# Fitting a minibinder to ribosomal protein uS4

The target is bacterial uS4, a protein of the small ribosomal subunit. The site combines a long loop, which offers hydrophobic side chains, charged groups and exposed backbone, with neighboring helices.

The target sequence: MARNTDPVCKMCRRDQMKLYLKGDRCFGPKCPIDKQKPPPGMHGLRRSKTSEYGIRLREKQKLKRFYGVLEAQFRRYYGLATKAVGNTGEQLLSILERRLDNVVHRLGFAVNRTSARQMVSHGHILVNGVKCDIASMLVKPGDVIKVKTRDSSLKMARDTLAKGTVRIPDFLELTGTQDQPEGRMNRTPTRQDVDERITDIREQLIIEIATR

The starting binder, 67 residues long: DDEYYRRVRDWIRRIADFFFLDDDDLRRWLRRLRRARGDDRAMDREVDRFQRWLRRQDPEYAEFFNQ

Predicted structure:
Amino acid sequence: MARNTDPVCKMCRRDQMKLYLKGDRCFGPKCPIDKQKPPPGMHGLRRSKTSEYGIRLREKQKLKRFYGVLEAQFRRYYGLATKAVGNTGEQLLSILERRLDNVVHRLGFAVNRTSARQMVSHGHILVNGVKCDIASMLVKPGDVIKVKTRDSSLKMARDTLAKGTVRIPDFLELTGTQDQPEGRMNRTPTRQDVDERITDIREQLIIEIATR
Amino acid sequence: DDEYYRRVRDWIRRIADFFFLDDDDLRRWLRRLRRARGDDRAMDREVDRFQRWLRRQDPEYAEFFNQ
Repeated sequence: MARNTDPVCKMCRRDQMKLYLKGDRCFGPKCPIDKQKPPPGMHGLRRSKTSEYGIRLREKQKLKRFYGVLEAQFRRYYGLATKAVGNTGEQLLSILERRLDNVVHRLGFAVNRTSARQMVSHGHILVNGVKCDIASMLVKPGDVIKVKTRDSSLKMARDTLAKGTVRIPDFLELTGTQDQPEGRMNRTPTRQDVDERITDIREQLIIEIATR
Repeated sequence: DDEYYRRVRDWIRRIADFFFLDDDDLRRWLRRLRRARGDDRAMDREVDRFQRWLRRQDPEYAEFFNQ
């Protein structure tokens, strides 16, 4: 198209991602994603609208991937956040930090959230002395989280704690020993308590499309 | 004895609130727990049965247990 010398590439610049509409050229250095070309005009309105939605959707997916939640769980937590007092985005992040699998990880009982989730789902975690295999369940202030004293999950928790490399966030506290790993949630987490690996998340953008 | 019963009861109520369980279902499970009162192993079995039952109530609930 004459006005749009690279009409397909203008779409890629609007979305700031490769759409691969030009085949081999998209893999080479001539792709405008590697060049400083301005966003396109009239197509930019449609692509800008999609780009705005696309930016918000990517932010939502980033948050979901970080905490390991799918859409049904996300919608449940979003609903809880809208009913809570305060900023919905900050409440959503606080709720996600309260997930049992996240708490198990941040207490240093597992090296990552995937391992923590497996530890919960396999019945190795007690909440206030009661076995809980629901990784999505929310911990609240005063709850005591304990690793049961059998199998490889106990060894993993002990080995992780023994390394001494886990920084325990201020809303949590270790109250047990390596032989009896135990922790407690002292207070509701705030926005400042959010894991530093995702603290740059733009929760307001997520709230704007949360149910879509 | 009674302390563990109260913790299990409160836990079941927290789960029921989180999943928006019907009052009839909650009352049924609390009744089952009451029959196990005084027997920690029986109460543990009721907790396991409750969580297994919950997984089967809705395909979306499986998402909360399997992810």

All structures and binding outcomes here come from computation, and none has been measured in an experiment. Each mutation is made in the binder and judged against the working design, the best version so far.

## Helix 1 and the tail

What does Phe18→Gln do? The phenylalanine in helix 1 lies against target Arg76, Tyr77, Leu80, Ser136, Met137 and Leu138, and its backbone hydrogen-bonds to Arg76. Predicted binding is greatly improved, and Gln18 joins the working design. Glutamine still touches Met137 and Leu138 and adds hydrogen bonds to the backbone of Ser136 and Leu138. Its amide probably satisfies polar groups that the ring could only cover.

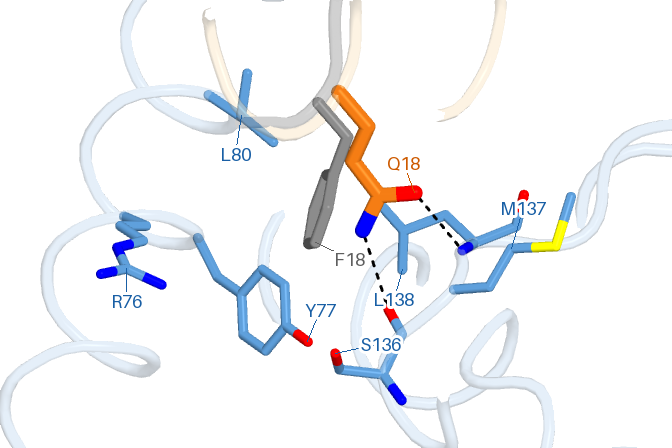
Phe18→Gln, with the old side chain gray, the new one orange, and target residues including Arg76, Ser136 and Leu138 blue. Only one of the repeated predictions is pictured each time, with dashes for its possible hydrogen bonds; the text counts only contacts that most of the models share.

How does Gln18→Arg fare, replacing the amide bonded to that backbone? Predicted binding is sharply reduced, and no reliable pose emerges. Arginine is longer and charged, and its side chain cannot accept hydrogen bonds, so it likely fits poorly.

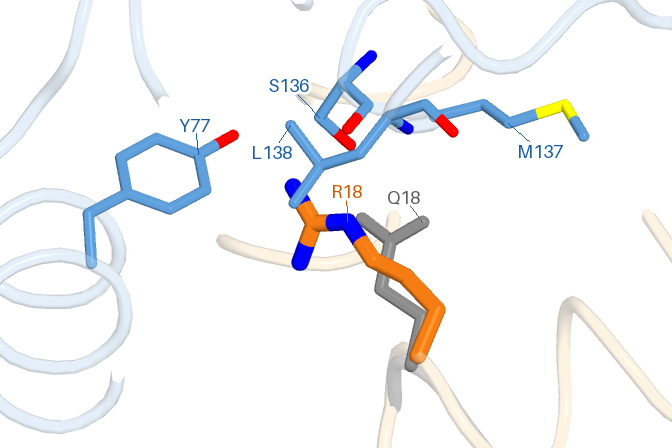
Gln18→Arg, laid onto the earlier pose beside target Tyr77, Ser136, Met137 and Leu138.

What about Trp11→Arg, where the indole rests on target Val130, Cys132 and Met137? This mutant has greatly reduced predicted binding and cannot be placed with confidence. A flexible, charged side chain is presumably poor cover for that hydrophobic patch.

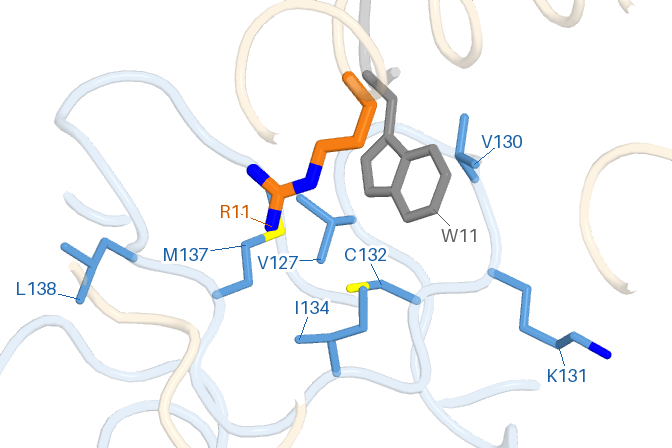
Trp11→Arg, overlaid on the earlier pose near target Val130, Cys132 and Met137.

Does Glu60→Met matter? This glutamate, in the loop forming the binder's tail, touches target Ala72. Predicted binding is essentially unchanged, so Glu60 stays. Methionine reaches Ala72 and also target Arg76, with no evident benefit.

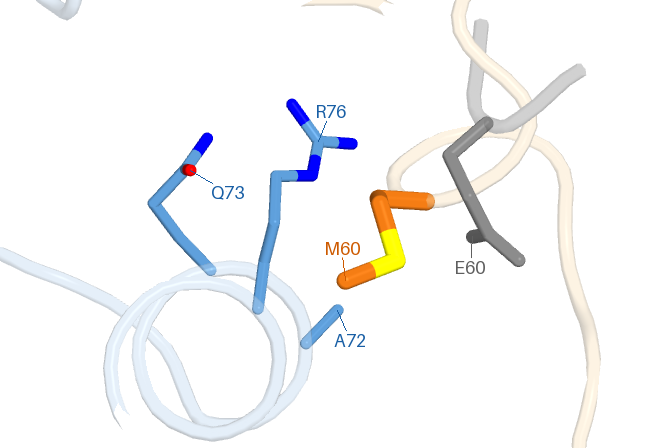
Glu60→Met beside target Ala72, Gln73 and Arg76.

What follows from Arg14→Ser in helix 1? The arginine forms a salt bridge with target Asp143, hydrogen-bonds to the backbone of Leu138, and lies against the like-charged Lys140. Predicted binding is heavily reduced, with no dependable pose. Serine is probably too short for those bonds, a loss that seems to outweigh any relief from repulsion.

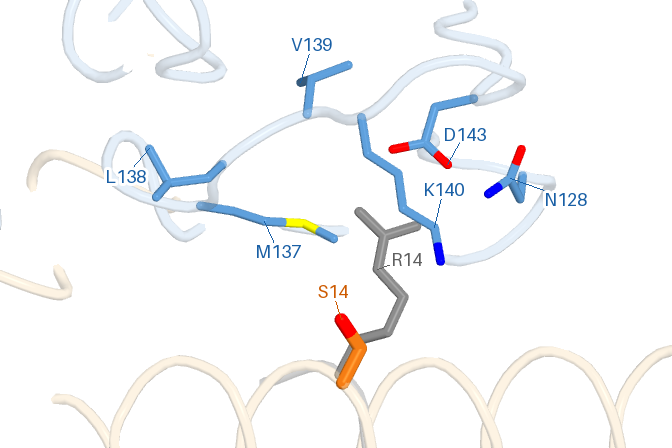
Arg14→Ser, placed on the earlier pose near target Leu138, Lys140 and Asp143.

## In and beyond helix 3

What happens with Leu54→Trp, enlarging a helix 3 residue that touches target Ile134? Predicted binding is reduced. Tryptophan still meets Ile134, but the pose shifts. Binder Trp11, Phe19 and Asp58 gain contacts with target Ile134, Ser136 and Gln73, respectively, while binder Arg55 loses its hydrogen bond to the backbone of target Asp133. The bulk may push the binder out of a better alignment.

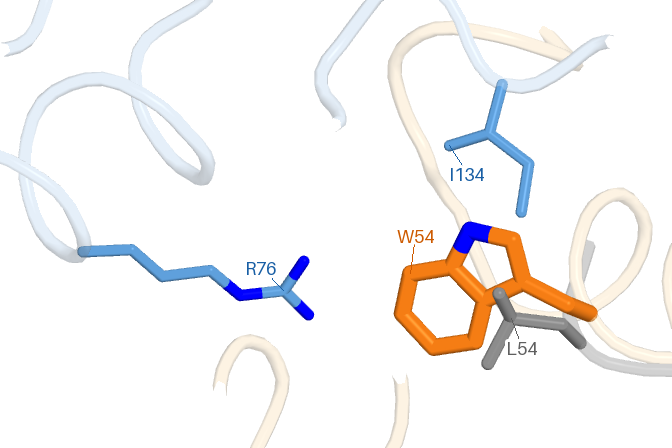
Leu54→Trp with target Arg76 and Ile134.

How does the charge reversal Glu63→Lys play out, at a tail position that only grazes target Leu70? It leaves predicted binding about the same and is not kept. Lysine finds no lasting partner, and binder Gln51 stops resting on target Ile134. The charge here appears to matter little.

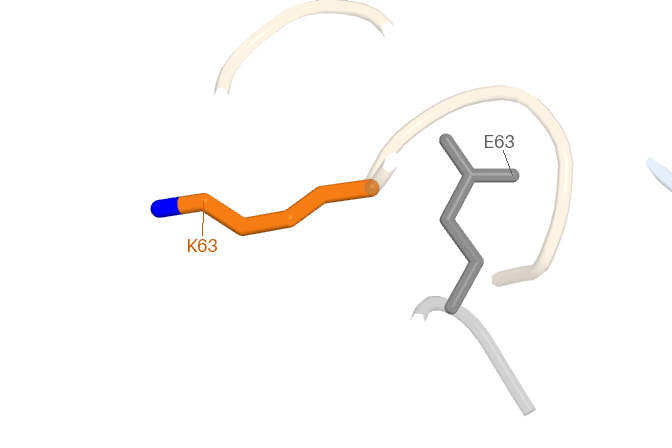
Glu63→Lys, with the old binder laid onto the new pose and no target residue close enough to draw.

And Arg55→Asn? This helix 3 arginine engages target Asp133 through a salt bridge and a hydrogen bond to its backbone. The result is strongly reduced predicted binding and an uncertain pose. Asparagine is polar, but likely lacks the necessary reach and charge.

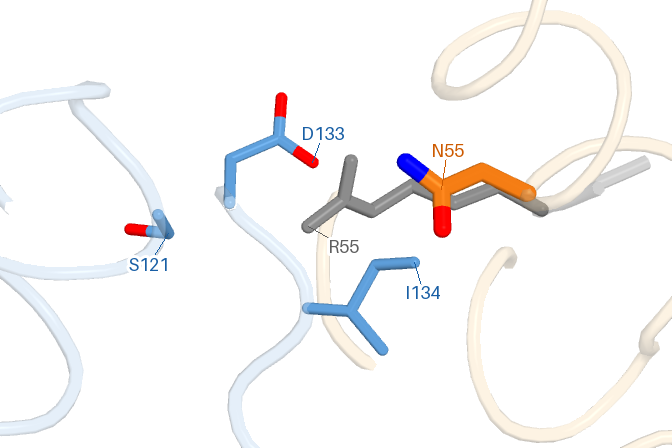
Arg55→Asn near target Ser121, Asp133 and Ile134.

## The target loop from Asp133 to Leu138

What does Gln18→His make of glutamine's bonds to the backbone of target Ser136 and Leu138? Predicted binding is greatly reduced. Histidine hydrogen-bonds to Ser136 and touches Met137 but loses Leu138, while binder Trp11 gains contact with target Val127. The rigid ring apparently cannot reproduce the amide's geometry.

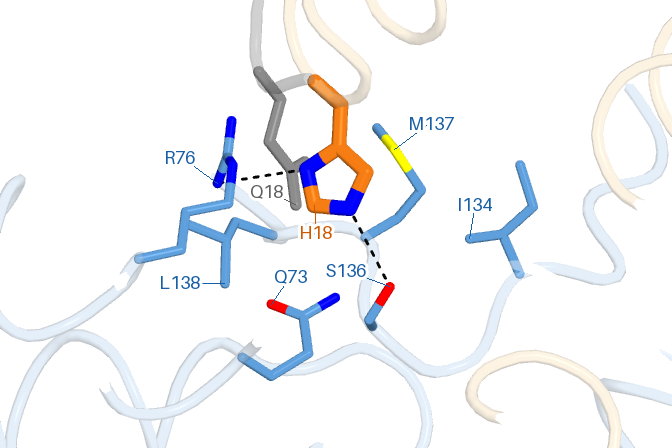
Gln18→His among target residues including Ser136, Met137 and Leu138.

How does Gln18→Glu compare, presenting nearly the same shape to the same backbone? Here too predicted binding is much reduced, and the pose is unresolved. A carboxylate cannot donate hydrogen bonds and may repel backbone carbonyls. Together, the mutants at this position suggest a need for a neutral, flexible side chain that both donates and accepts.

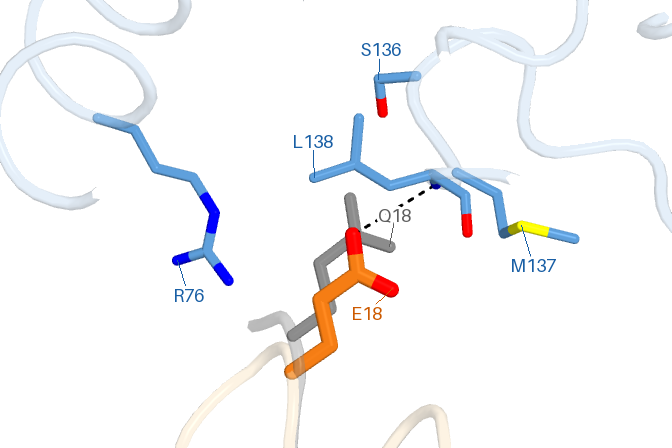
Gln18→Glu with target Arg76, Ser136, Met137 and Leu138.

What comes of Arg55→Val, which makes the partner of target Asp133 small and hydrophobic? Predicted binding is severely reduced, leaving no trustworthy pose. Like asparagine, valine cannot form the salt bridge, which again points to length and positive charge.

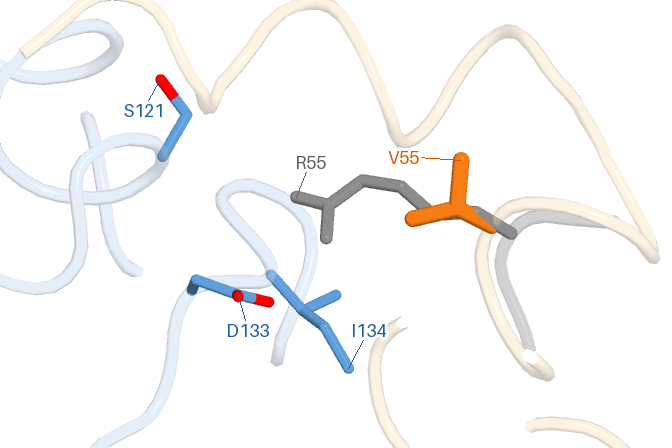
Arg55→Val, superimposed on the earlier pose near target Ser121, Asp133 and Ile134.

## Along the binder's tail

Does Gln67→Arg make a difference at the binder's terminal residue, which has no stable target contact? Predicted binding is effectively unchanged, and Gln67 remains. Arginine finds no steady partner either, perhaps because the chain end is mobile.

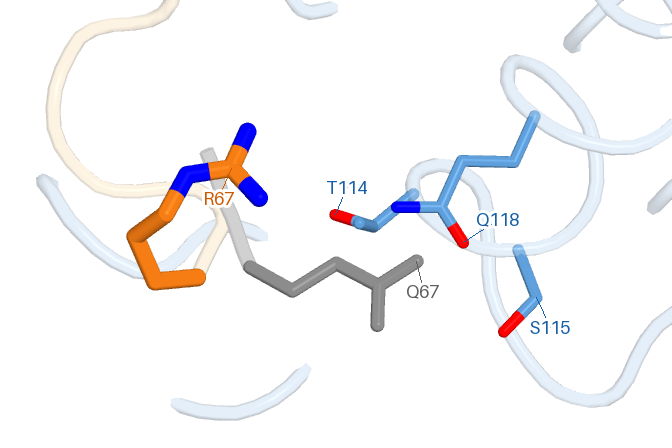
Gln67→Arg with target Thr114, Ser115 and Gln118.

What is the effect of Asp58→Phe, where aspartate forms a salt bridge with target Arg76? Predicted binding holds about level, so Asp58 is retained. The ring leans on Arg76, and binder Phe64 picks up target Leu70. The new packing may offset the lost charge pair.

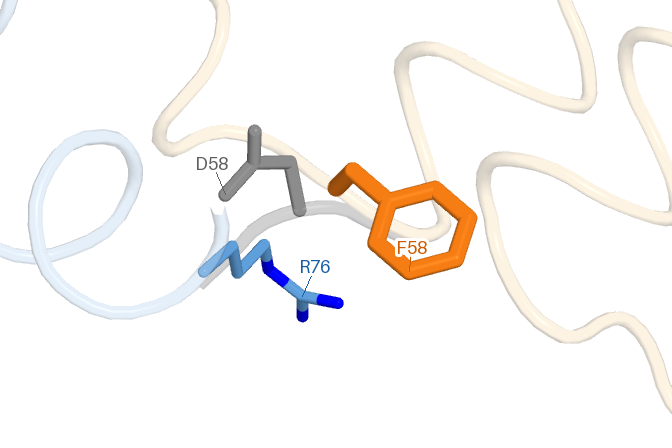
Asp58→Phe beside target Arg76.

What about Tyr61→Val, replacing a tyrosine that has no consistent target contact? Predicted binding is improved, and Val61 enters the working design. Valine settles against target Ile134, while the backbone of binder Glu60 gains a hydrogen bond to target Gln73. The compact side chain may let the tail sit more snugly.

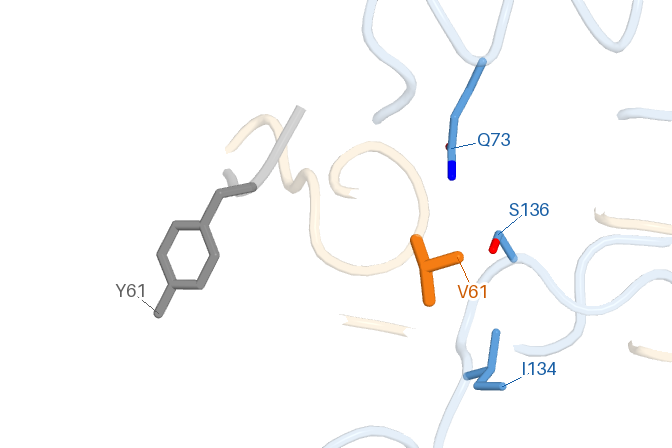
Tyr61→Val, with the old binder laid onto the new pose near target Gln73, Ile134 and Ser136.

How does Phe65→His fare, altering a ring that lies on target Arg65, Gly68 and Leu70? There is no appreciable change in predicted binding, and the binder keeps Phe65. Histidine makes no persistent contact, suggesting that this patch contributes little.

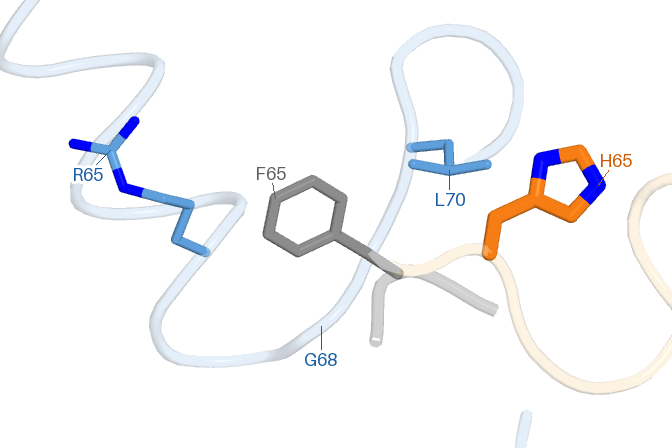
Binder Phe65→His near target Arg65, Gly68 and Leu70.

## Helix 3 opposite target Ile134

What does Gln51→Met do? The glutamine hydrogen-bonds to the backbone of target Lys131 and Asp133 and rests against Asp133 and Ile134. Predicted binding is drastically reduced, without a convincing pose. Methionine has similar length but no amide, so the lost hydrogen bonds are the likely cause.

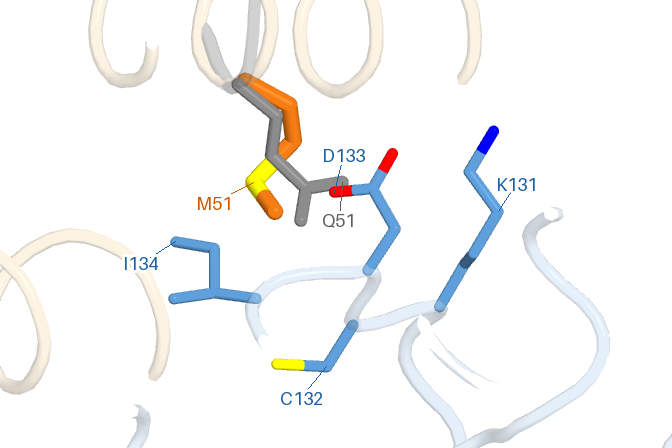
Gln51→Met beside target Lys131, Cys132, Asp133 and Ile134.

And Leu54→Ala, trimming a side chain that now only brushes target Ile134? Predicted binding is greatly reduced. Alanine loses steady contact and the pose shifts. Binder Gln51 loses its bond to the backbone of target Asp133, binder Asp58 its salt bridge with target Arg76, and binder Glu60 its contact with target Ala72. New contacts, from binder Trp11 to target Val127 and from the Gln18 backbone to Arg76, do not compensate. Since both larger and smaller replacements move the binder, leucine may act as a spacer.

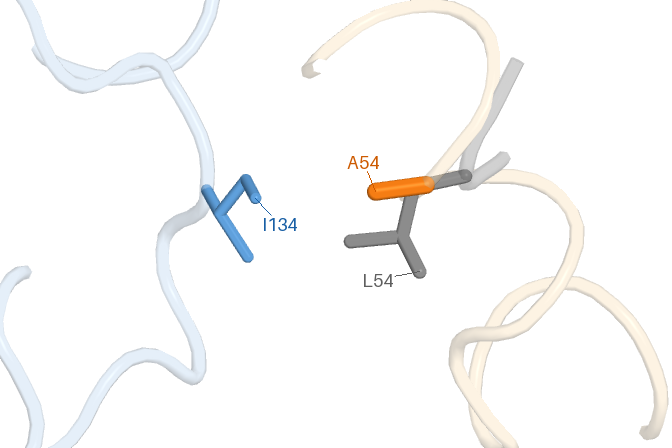
Leu54→Ala beside target Ile134.

## The whole interface

The best design carries Phe18→Gln + Tyr61→Val. Its predicted binding is greatly improved over the start, and its interface is modeled with confidence.

Its sequence: DDEYYRRVRDWIRRIADQFFLDDDDLRRWLRRLRRARGDDRAMDREVDRFQRWLRRQDPEVAEFFNQ

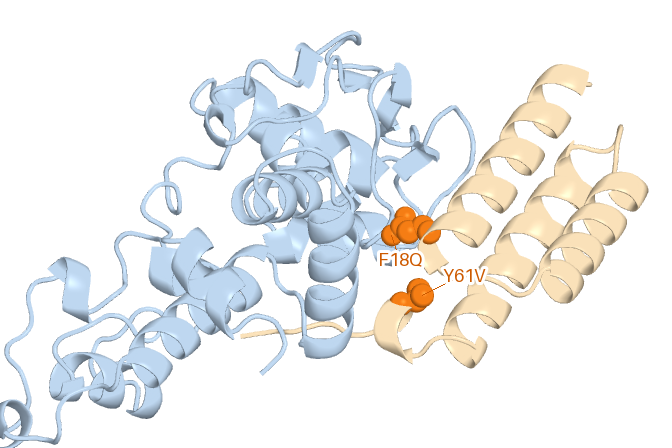
The final complex, with the target pale blue, the binder pale orange, and the side chains from Phe18→Gln + Tyr61→Val as orange spheres.

The predictions favor a binder that pairs with the exposed backbone of the target's long loop. Glutamines at binder positions 18 and 51 supply suitable amides, while arginines at 14 and 55 combine bonds to that backbone with salt bridges to target Asp143 and Asp133, respectively. Hydrophobic support comes from binder Trp11 over target Val130, Cys132 and Met137, and from a medium-sized Leu54 and compact Val61 near target Ile134.

They disfavor rings or charges at position 18, arginine at 11, short replacements at 14 or 55, loss of the amide at 51, and large size changes at 54. Tail positions 58, 60, 63, 65 and 67 tolerate the mutations tried, with no clear gain in predicted binding.